# Designing a minibinder for FlgC

The target is the flagellar basal body rod protein FlgC from Hyphomicrobiales.

Target sequence: MSLFSAMSIARSGLDASTRRLEAAASNIANQRTTGPVPGADGATTAYRALAVRETDLPGGGVRTEIVPRSPGWTVEPGPGDPNADERGLVAAPNVDIVTETSDLLMARIGYAAAAKVMKVADDMQKTATDMFV

Starting binder sequence: SDEEYEEILEALASLDDDQFDRLSDRFGPILLLLVARGPGASRELRRRFRRWYESKDEERRERIGRMISNFLGRDPEEFFDDDDD

In silico complex, binder last:
Amino acid sequence: MSLFSAMSIARSGLDASTRRLEAAASNIANQRTTGPVPGADGATTAYRALAVRETDLPGGGVRTEIVPRSPGWTVEPGPGDPNADERGLVAAPNVDIVTETSDLLMARIGYAAAAKVMKVADDMQKTATDMFV
Amino acid sequence: SDEEYEEILEALASLDDDQFDRLSDRFGPILLLLVARGPGASRELRRRFRRWYESKDEERRERIGRMISNFLGRDPEEFFDDDDD
């Protein structure tokens, strides 16, 4: 394993942590952005919660993308909600605030760890270069 | 810096086992690289990573083990056992 491979893995980890922070922050900010329960066409203005999908890369590391959560919203009681139908139901974002807050904490730790790995690898690269100059 | 490393270790120590496992499921490769290259992970931290590793099904353990072998040049069993003495 080369130091460049370690740096590449760490960079993919930084990207992954950033994507997770973005998704969790968006979910938290929109946790109460309801919409009408969809009709036959499936349309609603409810915020669709976000998830992160990771795909392994051939050389190590991961490709990370933000995708809609499945399901992105759920049907819930919304008494007094302007979006409520005759039954008092709304499409509410599929967001659990406790989970999202925990995800933010873990993404911050992951980001810090990846940044540190990159710094260690960079320092080792400079030391090796100095030995051969 | 060593201060940044210690801050990461303190943050990891603040996690309960469920949070630690979920973090490791997402960032295990990076955390293992950090532990392997840092100024000596504590025995307790290595035990938590071992417990997490052993809790995975065979397919996942093989995947993690290949990462340890490829990146660290070490047998996965040797890696987890080095500081259990």
């Amino acid at each position: 394993m080369s130091l460049f491979s370690a740096m590449s893995i760490a960079r993919s980890g930084l990207d992954a942590s950033t994507r997770r922070l973005e998704a969790a922050a968006s979910n938290i900010a929109n946790q109460r952005t309801t919409g009408p329960v969809p009709g036959a066409d499936g349309a609603t203005t409810a915020y669709r919660a976000l998830a992160v999908r990771e795909t392994d890369l051939p050389g190590g590391g991961v490709r990370t993308e933000i995708v809609p959560r499945s399901p992105g919203w759920t049907v819930e009681p919304g008494p007094g909600d302007p979006n409520a139908d005759e039954r008092g139901l709304v499409a509410a974002p599929n967001v659990d605030i406790v989970t999202e807050t925990s995800d933010l904490l873990m993404a911050r730790i992951g980001y810090a760890a990846a940044a540190k790995v990159m710094k260690v690898a960079d320092d080792m690269q400079k030391t090796a270069t100095d030995m051969f100059v | 810096s060593d201060e940044e490393y210690e801050e990461i270790l303190e943050a990891l120590a603040s996690l309960d086992d469920d949070q630690f496992d979920r973090l490791s499921d997402r960032f295990g490769p990076i955390l293992l690289l950090l532990v392997a290259r840092g100024p000596g992970a504590s025995r307790e931290l290595r035990r938590r990573f071992r417990r997490w590793y052993e809790s995975k099904d065979e397919e996942r353990r093989e995947r993690i083990g290949r990462m340890i072998s490829n990146f660290l040049g070490r047998d996965p069993e040797e890696f987890f056992d080095d500081d259990d003495d």

All structures and binding effects described here are computed, not measured.

## Around the target's Ile109

What do the swaps E4D and L12M do in the binder's first helix?

Prediction: The variant ranks lower than the reference, meaning the best design so far, here the starting binder. Glu4 only grazes the target's Lys116, and Leu12 its Ile109. The variant cannot be placed reliably on FlgC, and these light contacts do not explain why.

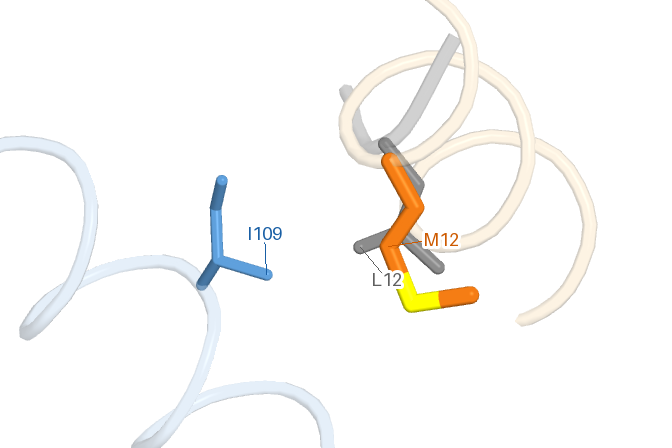
L12M beside the target's Ile109, with the old side chain gray, the new one orange and target residues blue. Dashes in these pictures mark polar contacts in a single prediction; the discussion ignores those that don't recur across predictions.

How does the binder fare with L23F and F27Q in helix 2?

Prediction: It ranks far higher and becomes the reference, keeping both swaps. Phe23 retains leucine's contacts with the target's Met106 and Ile109 and also reaches Gly110, where the absence of a side chain may leave room for a ring. Gln27 trades the old ring's contacts with target Ser17 and Gly110 for a hydrogen bond to Ser17. The binder's Gln19 also gains a hydrogen bond to target Ser102. Neither swap can be credited alone.

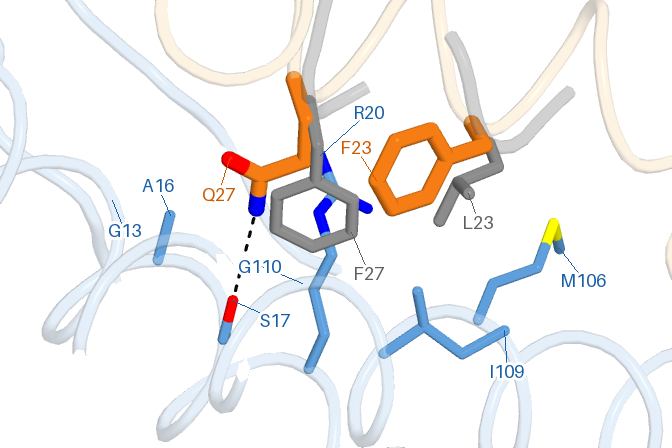
L23F and F27Q with the target's Ser17, Met106, Ile109 and Gly110.

What about L15Q, in the loop after helix 1?

Prediction: Predicted affinity is far lower. Leu15 rests against the target's Leu105, Met106 and Ile109, whereas the Gln15 variant finds no dependable binding position. A polar amide probably suits this greasy patch poorly.

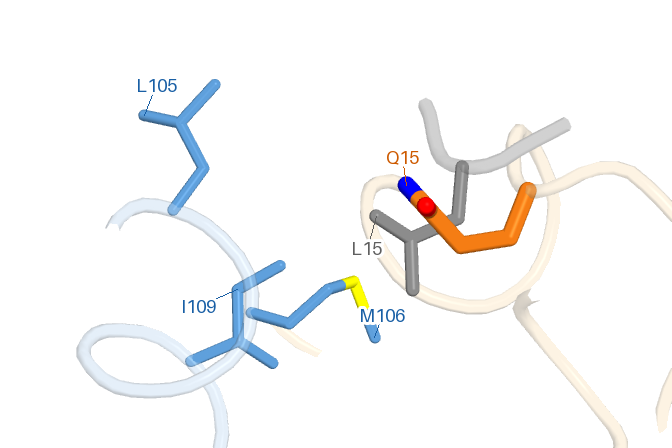
L15Q near the target's Leu105, Met106 and Ile109.

What follows from F23G and R26Q together?

Prediction: The pair is computed to be strongly unfavorable, and the binder's placement becomes uncertain. Glycine removes the ring covering the target's Met106, Ile109 and Gly110. Glutamine removes the charge with which Arg26, despite lying against the similarly charged target Arg20, forms a salt bridge to target Asp103. Either loss could contribute.

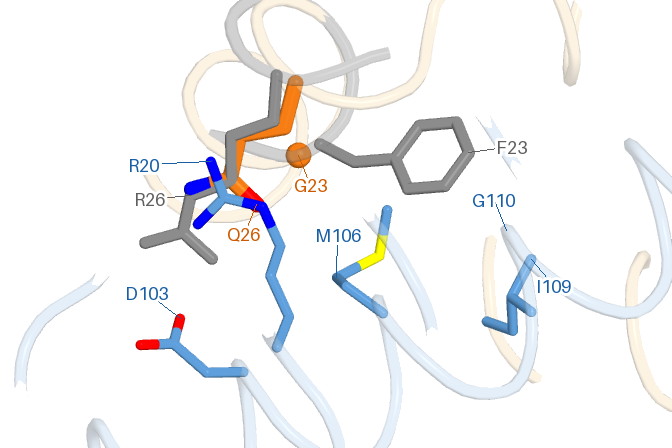
F23G and R26Q with the target's Arg20, Asp103, Met106, Ile109 and Gly110.

## Along binder helices 2 and 4

What does R26H do by itself?

Prediction: This variant ranks far worse. His26 stays against the target's Arg20 and forms a hydrogen bond with it, but the salt bridge to target Asp103 disappears. Further along, the binder's Arg37 comes close to target Lys116, another positive charge. Both changes may count against it.

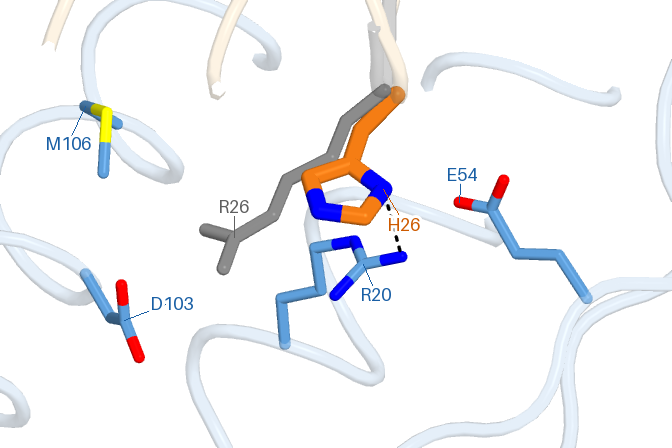
R26H among the target's Arg20, Glu54, Asp103 and Met106.

And R26H combined with R37M?

Prediction: The ranking is about level with the reference, which stays in place. His26 makes the same exchange of contacts, while Met37 settles against the target's Val120, where Arg37 only brushed target Met124. Compared with R26H alone, methionine appears to offset the penalty, perhaps because an uncharged chain suits this hydrophobic stretch and cannot repel target Lys116.

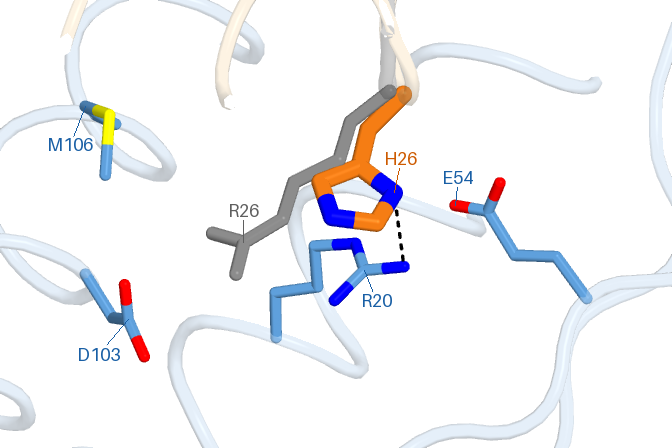
R26H in this variant, with the target's Arg20, Glu54, Asp103 and Met106.

How does N70G in helix 4 compare?

Prediction: Predicted affinity is essentially unchanged, and the swap is not kept. Neither Asn70 nor Gly70 makes lasting contact with FlgC, so the interface probably has little use for this side chain.

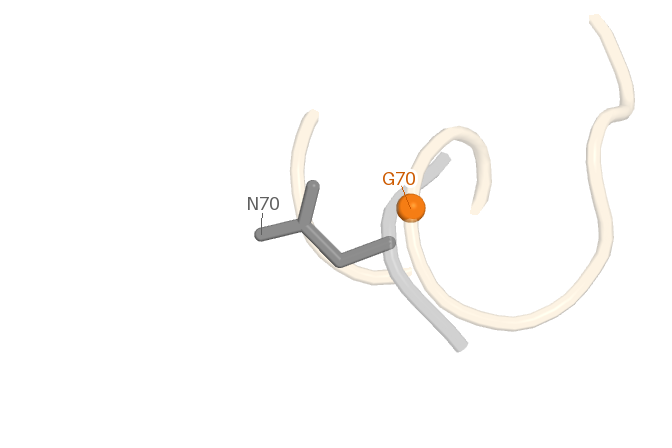
N70G, with no target residue near enough to draw.

What happens with F23G alone?

Prediction: The binder ranks far lower and has no well-defined position on FlgC. With Arg26 intact, removing the Phe23 ring is enough to cause a large drop. The target's Met106, Ile109 and Gly110 seem to need a substantial hydrophobic cover.

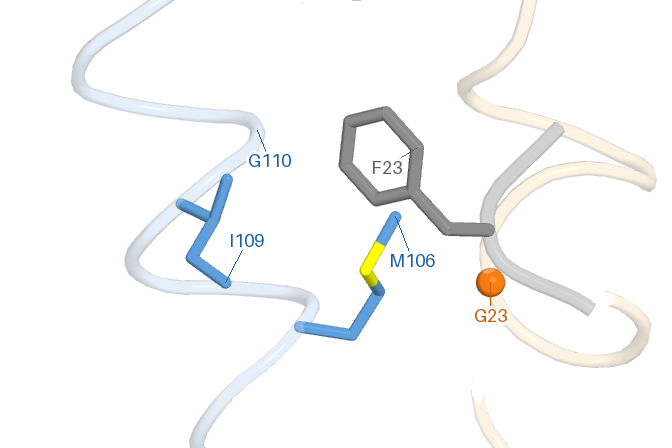
F23G facing the target's Met106, Ile109 and Gly110.

## The target's terminal segments

How do R37M and F71V work together?

Prediction: They are computed to be favorable, and both enter the new reference. Met37 lies against the target's Met1 and Val120, replacing arginine's faint touch on target Met124. The smaller Val71 keeps phenylalanine's contact with target Ile9 but gives up Met1. Better hydrophobic contact at position 37 is a plausible contributor, though this variant cannot separate the swaps.

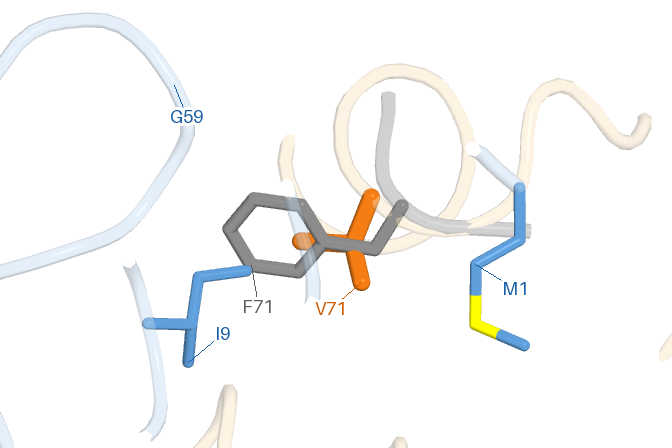
F71V with the target's Met1, Ile9 and Gly59.

What is the effect of E4D with L12Y?

Prediction: The variant ranks far worse, with no trustworthy bound arrangement. In the current reference, Glu4 forms a salt bridge with the target's Lys119, and Leu12 leans on target Ile109. Aspartate may be too short, or tyrosine too bulky, but the cause remains unresolved.

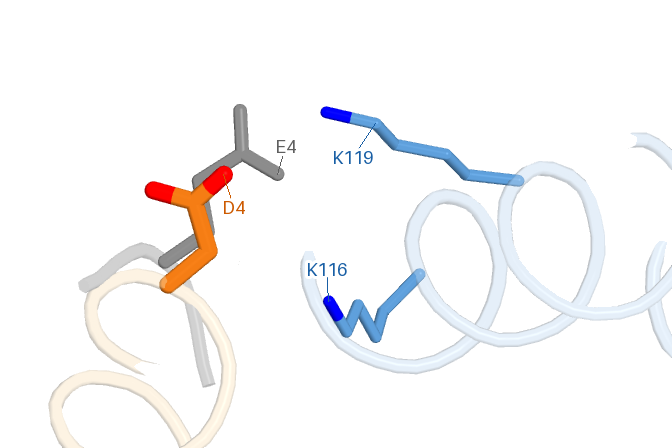
E4D near the target's Lys116 and Lys119.

What does M67I change in helix 4?

Prediction: Predicted affinity is higher, so Ile67 joins the reference. Met67 has no persistent partner on FlgC, while isoleucine nestles against the target's Ile9 and Gly60. Its stiffer, branched side chain may seat the helix better. The binder's Ile30, Leu34 and Met37 also pick up target Gly13, Lys116 and Ala6, respectively, although the salt bridge from Glu4 to target Lys119 is lost.

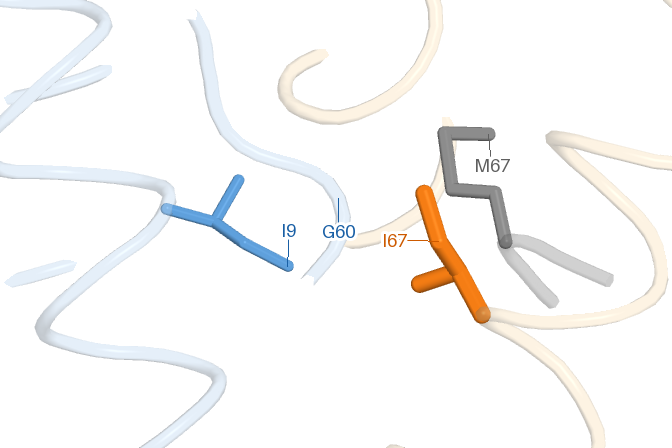
M67I with the target's Ile9 and Gly60, the old binder laid onto the new pose.

## Position 26 and helix 4

Where does R26H with V71F rank?

Prediction: It ranks lower. His26 again exchanges the salt bridge to the target's Asp103 for a hydrogen bond to its Arg20. Val71 touches target Ser5 and Ala6 and forms a backbone hydrogen bond with Ser2, but Phe71 keeps only Ala6. The binder's Met37 also loses target Met1 and Ala6. The ring may crowd the target's N-terminus, though its effect is not isolated.

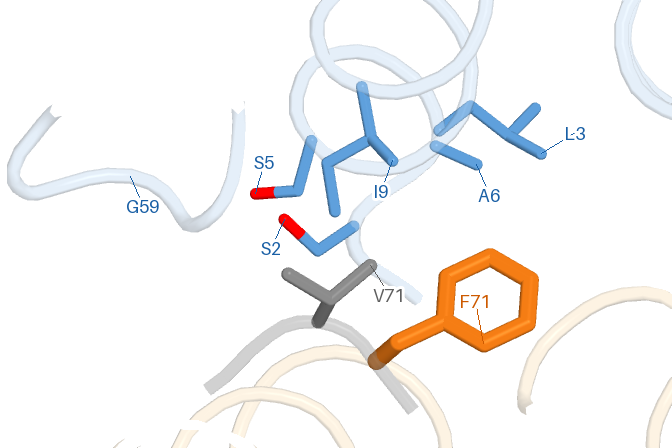
V71F beside the target's Ser2, Leu3, Ser5 and Ala6.

What about R26H with G65A?

Prediction: The variant ranks about the same, and neither swap is adopted. Position 65 makes no consistent contact with FlgC as glycine or alanine. His26 again bonds to the target's Arg20 instead of its Asp103, suggesting that the salt bridge can be spared in this background, which contains Met37.

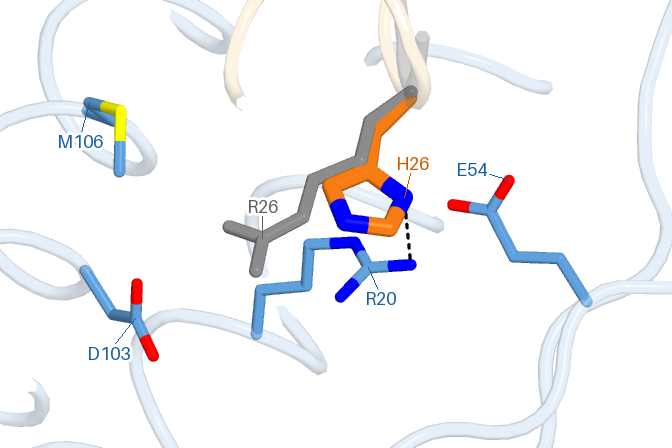
R26H in the G65A variant, near the target's Arg20 and Asp103.

How does R26H fare alongside R66E?

Prediction: The pair is computed to be roughly neutral, leaving the reference as it is. His26 behaves as before, and position 66 holds no regular contact with FlgC with either charge. The binder's Arg63 gains a hydrogen bond to the backbone of target Leu57, without an evident net benefit.

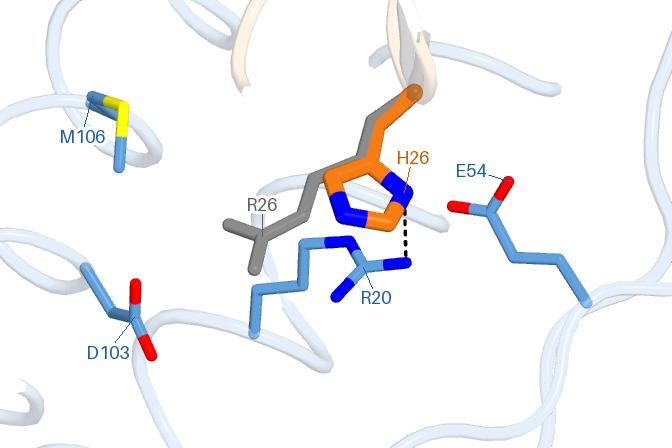
R26H in the R66E variant, near the target's Arg20 and Asp103.

## The hydrophobic face and its edges

What comes of L12A with F23R?

Prediction: Predicted affinity is far lower, and the modelled placement is unreliable. Alanine trims a side chain that meets the target's Ile109, while arginine brings charge to the position facing target Met106, Ile109 and Gly110. Both plausibly weaken the cover over this nonpolar patch.

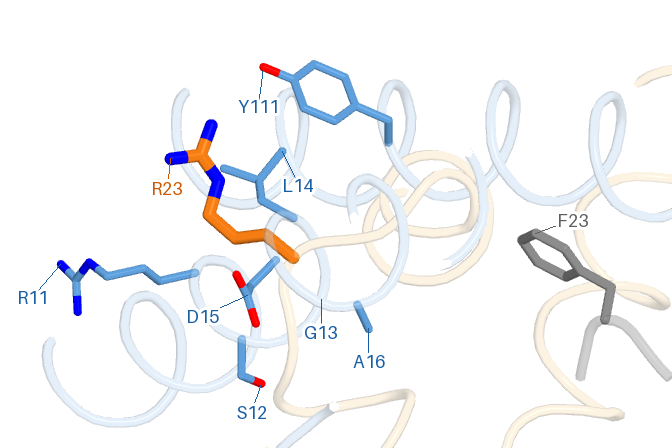
F23R with the target's Arg11 through Ala16 and Tyr111, the variant laid onto the earlier design's pose.

What if F23L and V71F restore the starting residues at those positions?

Prediction: The result ranks far worse. Leu23 retains the target's Met106 and Ile109 but no longer reaches Gly110. Phe71 contacts target Leu3 and Ala6, losing valine's contact with Ser5 and its backbone hydrogen bond to Ser2. The pattern fits a preference for a ring at 23 and a compact residue at 71, though their shares are unknown.

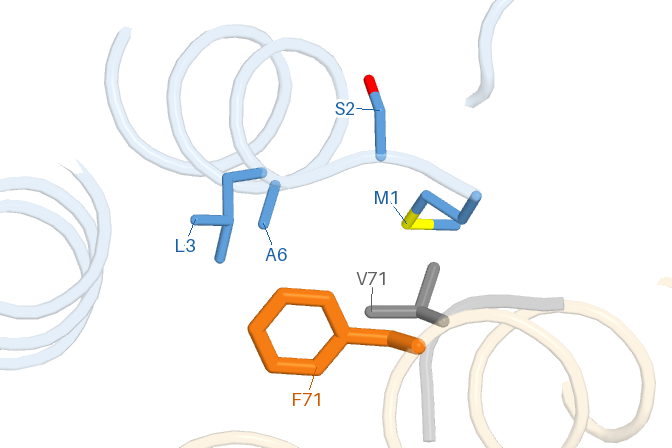
V71F with the target's Met1, Ser2, Leu3 and Ala6, the old binder laid onto the new pose.

How does P39R, in the loop after helix 2, compare?

Prediction: Predicted affinity hardly moves, and Pro39 stays. Proline just skims the target's Lys116, and arginine finds no stable partner. Contacts shift elsewhere, including loss of the salt bridge from binder Arg22 to target Asp103, with little net effect.

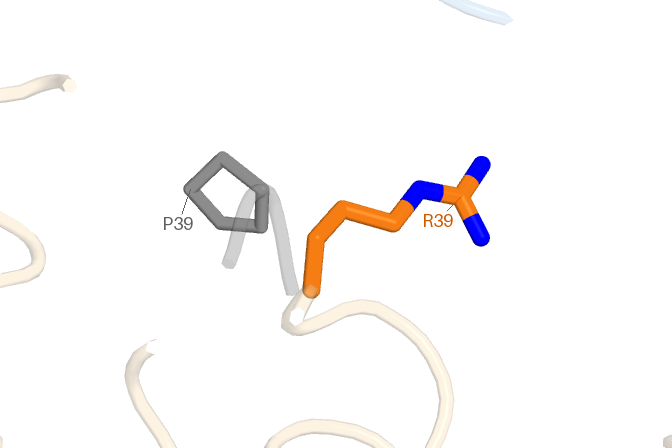
P39R, the old binder laid onto the new pose, with no target residue near enough to draw.

What do E4D and L34A do together?

Prediction: This combination is computed to be unfavorable. Leu34 sits against the target's Lys116 and Val117, whereas Ala34 scarcely reaches Val117. Asp4 loses glutamate's marginal contact with target Lys116. Reduced hydrophobic contact at 34 is a likely cause, but every variant containing E4D ranks lower, so that swap may contribute too.

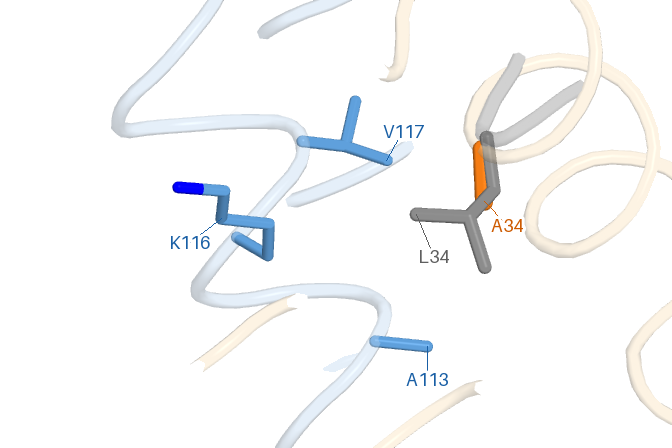
L34A near the target's Ala113, Lys116 and Val117.

## What FlgC wants from a binder

The best design carries L23F, F27Q, R37M, M67I and F71V. It ranks far higher than the starting binder, and its interface is predicted with confidence.

Its sequence: SDEEYEEILEALASLDDDQFDRFSDRQGPILLLLVAMGPGASRELRRRFRRWYESKDEERRERIGRIISNVLGRDPEEFFDDDDD

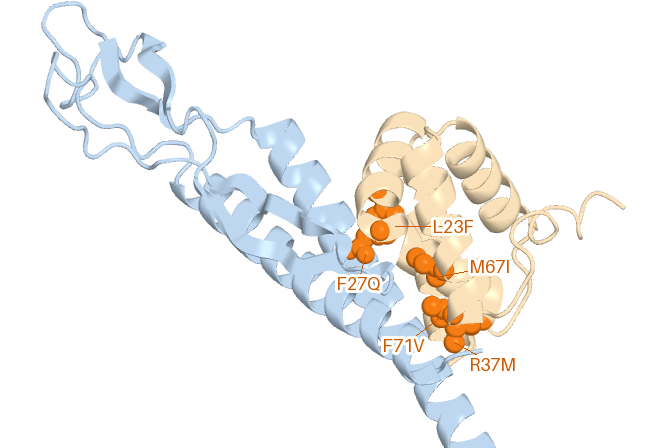
The whole final complex, with the target pale blue, the binder pale orange and side chains that differ from the start as orange spheres.

The predictions favor a long hydrophobic face. Binder Leu15 and Phe23 cover the target's Ile109 region, supported by Leu12, and the ring at 23 extends over target Gly110. Binder Ile30, Leu33, Leu34 and Met37 continue this face between the target's N-terminal helix and its stretch from Ala113 to Met124. In binder helix 4, the favored residues are branched and nonpolar: Ile67 against target Ile9 and Gly60, and a compact Val71 beside target Ser5 and Ala6.

Polar partners complete the modelled interface. Binder Gln27 and Gln19 form hydrogen bonds with target Ser17 and Ser102, and binder Arg22 and Arg26 pair with target Asp103. Histidine can be tolerated at 26 when Met37 is present, but shows no advantage. Binder positions 39, 65, 66 and 70 appear permissive for the swaps tried.

The clearest things to avoid, on these predictions, are a polar residue at binder position 15, loss of the ring at 23, and His26 together with Arg37. Evidence from paired swaps also argues, less firmly, against shortening Glu4 or Leu34, replacing Leu12, or putting a bulky ring at 71.